The target is a DUF5802 family protein from Haloarchaeobius, and the sequence used here may be a single domain of it.

Target sequence: MFEALSSGFVVGQLSVLPTVGERPTLGEPEFAAAVDSTGDRETGYLLAHLPGCYIRVWVDTTTPAETLAVPTATVVDCDLDEGPMPVLFARATTARYLDRWLW

Starting nanobody (VHH) sequence: EVQLVESGGGLVQAGGFLRLSCELRGSISSLNNMAWFRQAPGKEREFVAGMLGDYPVTEFVKGRFTISRDNAKSTVYLQMSSLKPEDTAIYFCAREDSSWLNLDAEEMAYWGRGTQVTVSS

Computed backbone of the complex, before any changes:
Amino acid sequence: MFEALSSGFVVGQLSVLPTVGERPTLGEPEFAAAVDSTGDRETGYLLAHLPGCYIRVWVDTTTPAETLAVPTATVVDCDLDEGPMPVLFARATTARYLDRWLW
Amino acid sequence: EVQLVESGGGLVQAGGFLRLSCELRGSISSLNNMAWFRQAPGKEREFVAGMLGDYPVTEFVKGRFTISRDNAKSTVYLQMSSLKPEDTAIYFCAREDSSWLNLDAEEMAYWGRGTQVTVSS
């Protein structure tokens, strides 16, 4: 049985931008640490909840601050808007649960 | 000193509507990172809706509730519609001191006293 979706999430305002890279990246290491603050970092990525999809996101300091860089294919597949928006991230324990049960 | 003062709770029939208010008083004037939580009997306090800056976070109420603010009145509102008996709870206003909005109750820095919402069938 799934936990309530509101529990175990953090919301940050990020600029969603398309990229030619192969995986989604986040250029905000302090926010990434806050997302992971209640558990050990076991996976090397964060789990973002977007309309109609979940994506795995890696911290990359070459990605601009306050930016979520998303491969163009993922932008199309998830029908994502670009620009500033709130993005939900599952905190460590919730992310492990969701990654196991929703993929 | 910071104080959050809720109002607007009450008894309402299913399908009805209510507007809750949370006034921010004291040394902090910014309405950033204000949120509403609720607690039904025997349950843990759960996130309902919040403001991340000017951006409403209402993902978990599926369009029945909206959140807004009036900076001139230092007040955040929760507009509730299509109310169901399952919405019966004490509704709390809360605030987090950070650049993001954590949806877990234990991360909130300030709490109001709560206002009761009772939805009869």

The site centers on a target strand running from Phe9 to Gln13 and the loop from Leu5 to Gly8 that leads into it. Around them lie a helix bearing Glu30, Phe31 and Ala34, strand residues such as His49, Pro86 and Leu88, and Arg91 in a loop. The nanobody's CDR3 pairs with the central strand through backbone hydrogen bonds, while CDR2 and the framework pack alongside. All structures and binding outcomes described here come from computation, and none has been measured.

The first mutant is N102L/L103R, in CDR3. Binder Asn102 rests on target Val10, while Leu103 lies against target Ser6, Phe9 and Val11 and shares a backbone hydrogen bond with Phe9. The calculation strongly disfavors the pair and finds no reliable placement for the nanobody. A long, charged arginine may fit poorly in the leucine's partly nonpolar space, though either substitution could be responsible.

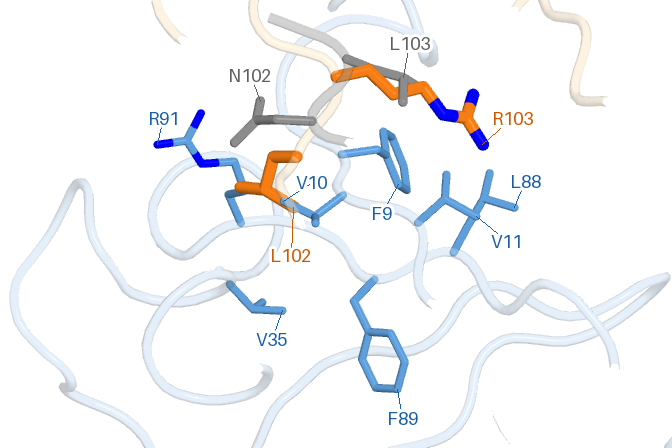
N102L/L103R laid onto the earlier pose near target Phe9, Val10 and Val11, with old side chains gray, new ones orange and target residues blue. In every panel, a dashed line is a polar contact in that particular model; only those that persist from model to model count as bonds in the text.

W100Y/D104A alters two other CDR3 residues. Binder Trp100 packs against target Val10, Glu30, Phe31 and Ala34, and Asp104 makes a salt bridge to target Arg91 and a hydrogen bond to the Gly8 backbone. This mutant is heavily disfavored relative to the starting design, and its docking is uncertain. The smaller ring and the missing carboxylate may both contribute.

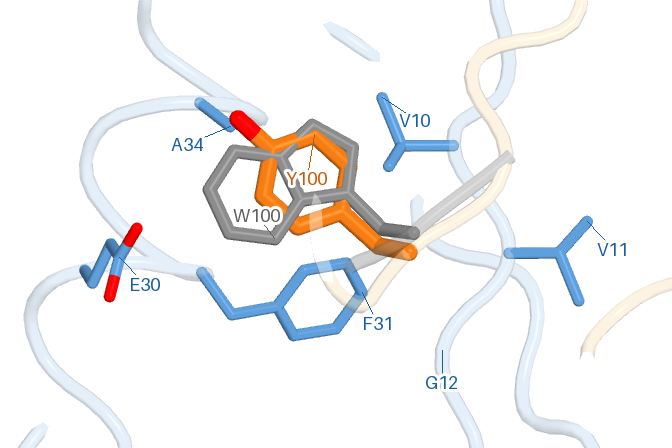
W100Y beside target Val10, Glu30, Phe31 and Ala34.

In W100I/D104T, branched side chains replace the same helix-facing tryptophan and Arg91-bound aspartate. Again the calculation strongly disfavors the change, leaving no dependable complex. Isoleucine lacks the breadth of an indole and threonine cannot form a salt bridge, but their effects cannot be separated here.

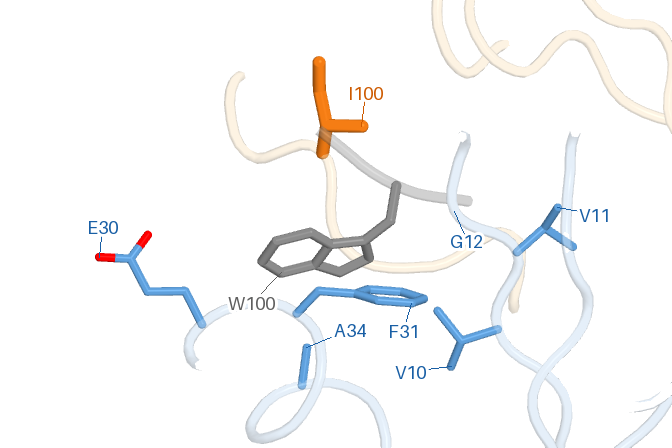
W100I superimposed on the earlier pose, with target Val10, Glu30, Phe31 and Ala34.

D104N/E107L replaces both binder acids that pair with target Arg91. The mutant is disfavored by a wide margin, with no trustworthy binding geometry. Asparagine keeps roughly the shape of aspartate, so lost charge is a plausible cause, at either position or both.

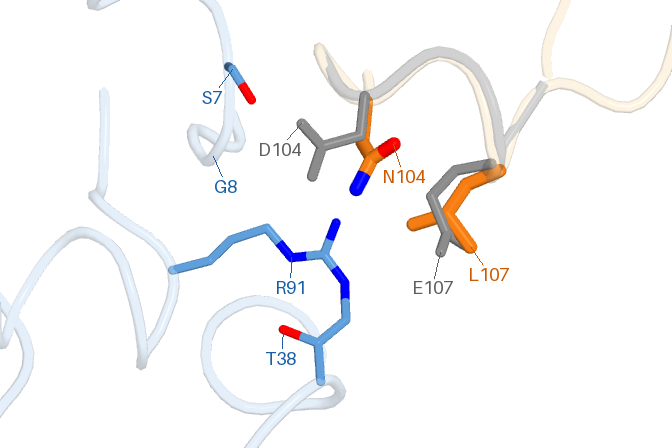
D104N/E107L overlaid on the earlier pose near target Ser7, Gly8 and Arg91.

S99R changes a CDR3 serine that has no consistent contact with the target. The calculation favors it over the starting design, and it becomes the best design so far. Binder Arg99 forms salt bridges with target Glu28, Glu30 and Glu66. Its length and positive charge probably let it engage an acidic cluster beyond the reach of serine.

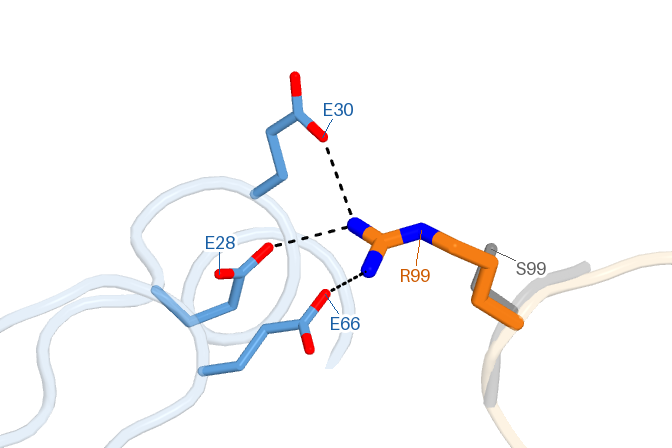
S99R with target Glu28, Glu30 and Glu66.

With Arg99 in place, Y55F/E106S alters CDR2 Tyr55, which lies on target Gln13 and Pro86, and CDR3 Glu106, which has no stable target partner. This mutant is favored, and both substitutions carry forward. Binder Phe55 keeps the tyrosine's contacts and adds target Pro84 and Met85, while Ser106 remains unengaged. Elsewhere, binder Phe47 loses its packing on target Ser6, and binder Asp104 its hydrogen bond to target Gly8. A ring without a hydroxyl may better suit this largely nonpolar patch, although removing the glutamate could also matter.

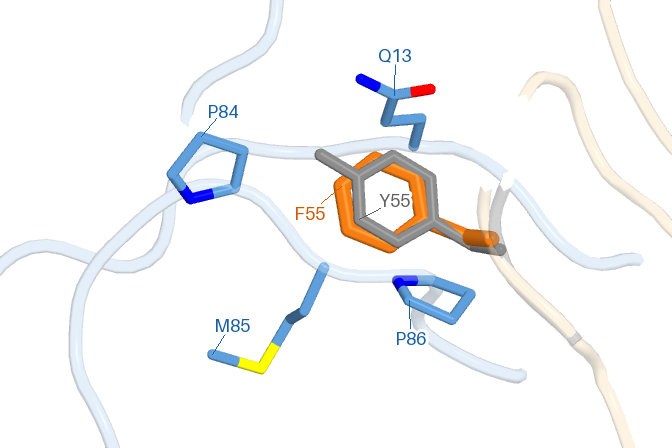
Y55F next to target Gln13, Pro84, Met85 and Pro86.

P56V/E107W involves two light contacts: CDR2 Pro56 grazes target Pro86, and binder Glu107 now only brushes target Arg91. Compared with the best design so far, it is strongly disfavored and cannot be placed with confidence. Such faint contacts do not explain the result; lost proline rigidity or added tryptophan bulk might.

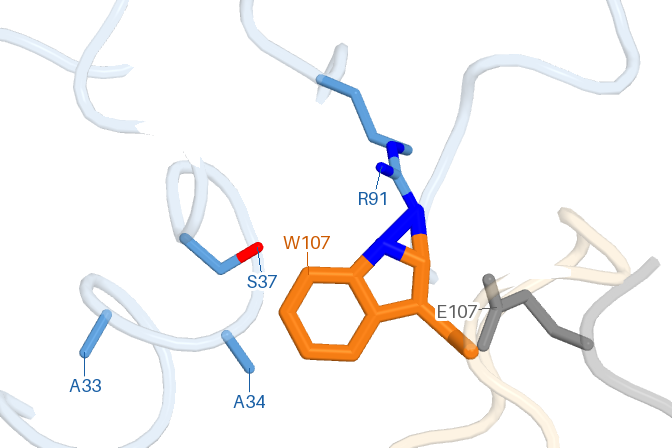
E107W near target Ala33, Ala34, Ser37 and Arg91.

F55K/L103F exchanges the binder ring lying on target Gln13 and Pro84 to Pro86, along with the leucine against target Ser6, Phe9 and Val11. The calculation sharply disfavors the combination and settles on no convincing complex. Lysine may sacrifice the ring's packing, and phenylalanine may crowd the strand pairing.

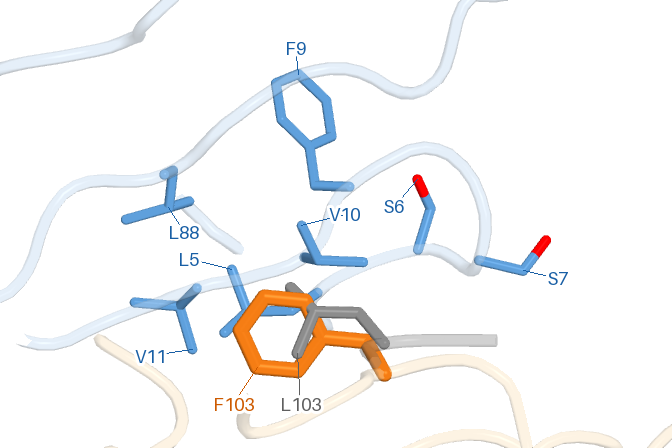
L103F among target Ser6, Phe9, Val11 and Leu88.

W100M is a single substitution of the binder tryptophan that spans target Val10 and the helix. It is strongly disfavored, and the nanobody's position becomes uncertain. Here the loss belongs to position 100 alone. Methionine is also hydrophobic, which suggests that this surface needs the broad, rigid shape of the indole.

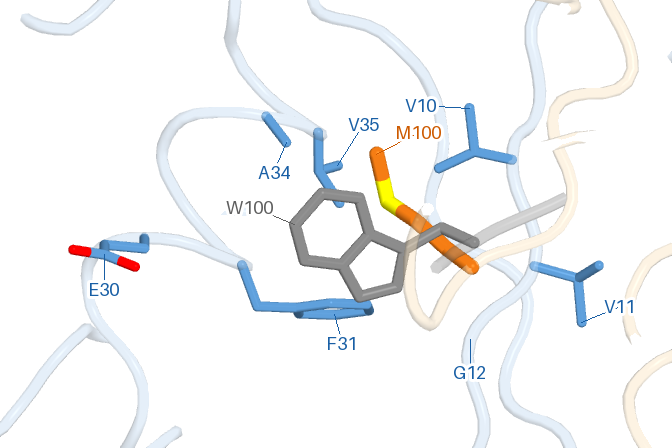
W100M facing target Val10, Glu30, Phe31 and Ala34.

D104L replaces only the binder aspartate, whose contact at this stage is the salt bridge to target Arg91. The calculation disfavors it heavily, offering no reliable pose. Leucine branches like aspartate but is nonpolar, so the charge pair probably matters, consistent with the earlier mutants carrying alanine, threonine or asparagine here.

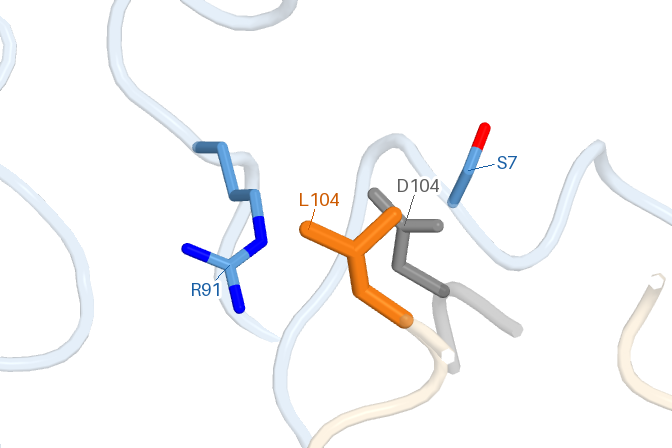
D104L with target Ser7 and Arg91.

N102P/L103T changes binder Asn102, now in marginal contact with target Phe9, Val10 and Arg91, and Leu103, still against target Ser6, Phe9 and Val11. Favored by the calculation, it becomes the best design so far. Binder Thr103 keeps the packing and backbone pairing with Phe9 and adds hydrogen bonds to the target backbone at Ser6, Gly8 and Phe9. Pro102 touches the target as lightly as the asparagine does. Binder Asp104 regains its bond to target Gly8, and the backbone of binder Phe47 bonds to target Ser6. The small threonine likely satisfies exposed backbone groups with its hydroxyl, while proline may stiffen CDR3, but neither is tested alone.

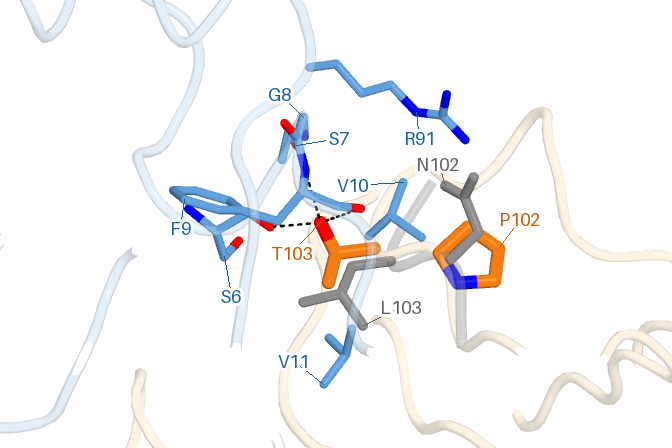
N102P/L103T along target Ser6 to Val11, with Arg91.

Made on that design, L101A shortens a CDR3 leucine whose backbone hydrogen bonds to that of target Val11. The mutant is strongly disfavored and has no well-defined docking. Alanine can make the same backbone bond, so the contact does not account for this. The leucine side chain may help support the loop's shape.

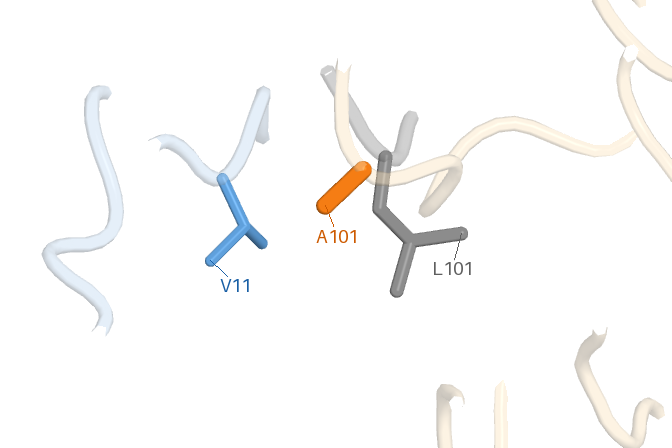
L101A placed on the earlier pose beside target Val11.

F55M/L101V changes that same Val11-paired leucine together with binder Phe55, which now rests on target Gln13 and Pro86. The calculation disfavors the pair by a large margin and yields no credible arrangement. Valine's liking for strands is evidently not enough in this combination; losing the leucine's shape, the flat ring or both may be the cause.

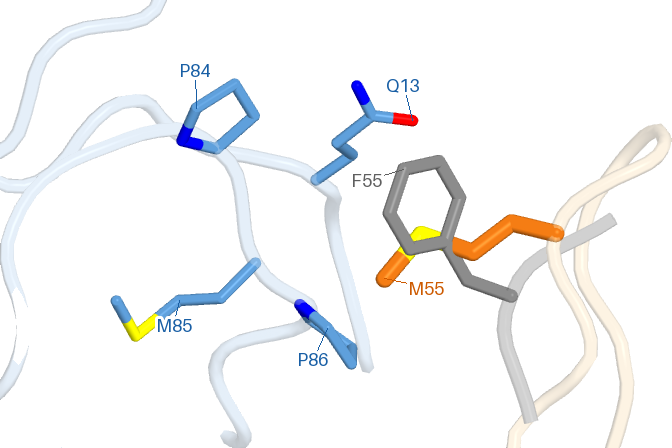
F55M laid over the earlier pose at target Gln13, Pro84, Met85 and Pro86.

P56L/L101F enlarges binder Pro56, at the edge of target Pro86, and binder Leu101, opposite target Val11. This mutant is heavily disfavored, with its placement unresolved. The contacts give no clear reason, although either substitution could reshape its loop.

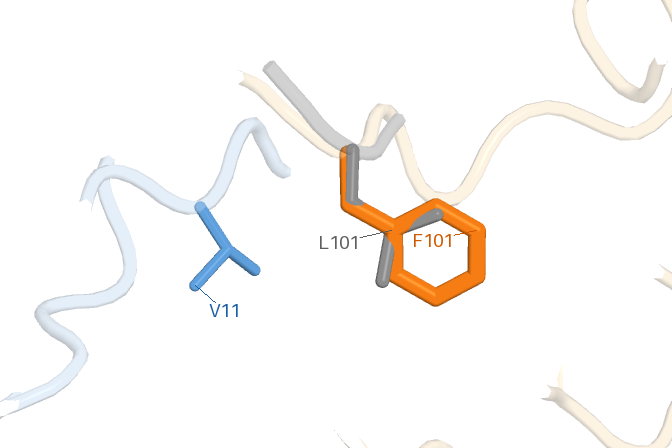
L101F alongside target Val11.

E59T/D104L replaces CDR2 Glu59, which leans on target His49, and binder Asp104, bonded to target Gly8 and Arg91. The calculation strongly disfavors it and produces no secure model of the complex. D104L alone is already costly in an earlier design, so little can be concluded about Thr59.

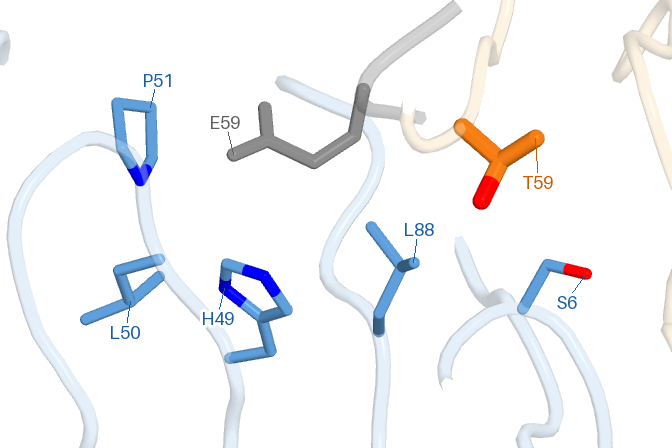
E59T superimposed on the earlier pose near target His49, Pro51 and Leu88.

F55E/T103K puts charges in place of the binder ring on target Gln13 and Pro86 and the threonine bonded to the target backbone at Ser6, Gly8 and Phe9. It is sharply disfavored, and no new contacts can be read reliably. Glutamate probably suits the proline surface poorly, and lysine may be too long for the threonine's niche.

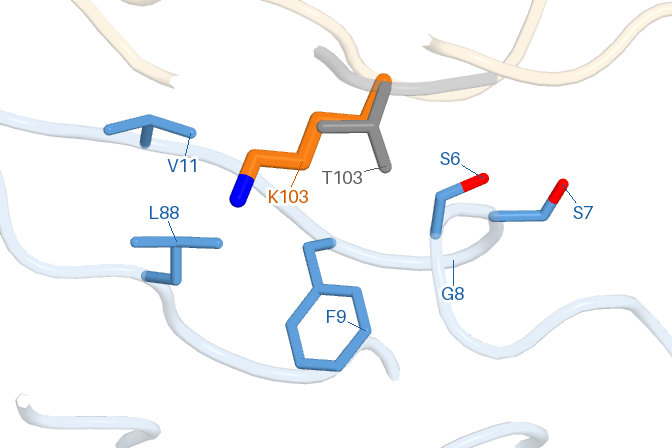
T103K overlaid on the earlier pose with target Ser6, Gly8, Phe9 and Val11.

The best design overall carries Y55F/S99R/N102P/L103T/E106S. The calculation strongly favors it over the starting nanobody, though confidence in its predicted interface is only moderate.

Final sequence: EVQLVESGGGLVQAGGFLRLSCELRGSISSLNNMAWFRQAPGKEREFVAGMLGDFPVTEFVKGRFTISRDNAKSTVYLQMSSLKPEDTAIYFCAREDSRWLPTDASEMAYWGRGTQVTVSS

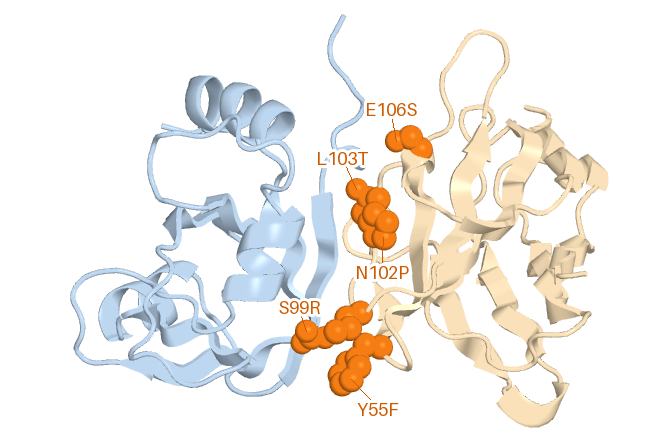
The whole final complex, with the target pale blue, the binder pale orange and side chains that differ from the start as orange spheres.

For this target, the predictions favor a CDR3 that pairs its backbone with target Phe9 and Val11 and is anchored on both sides. At one end, binder Arg99 meets the acidic cluster and Trp100 covers target Val10 and the helix; at the other, binder Asp104 pairs with target Arg91. Between them, the preferred binder residues are Leu101 and the combination of Pro102 with a small, hydrogen-bonding Thr103. Outside CDR3, the modelled interface uses nonpolar packing from binder Leu52, Val57 and Phe60, all left unvaried, and from Phe55, favored together with Ser106.

The predictions argue against replacing binder Trp100 with a smaller side chain, trimming Leu101 or neutralizing Asp104. On the weaker evidence of paired substitutions, they also discourage bulky or positively charged residues at binder position 103, charged or flexible ones at 55, large hydrophobic ones at 107, and replacement of Pro56.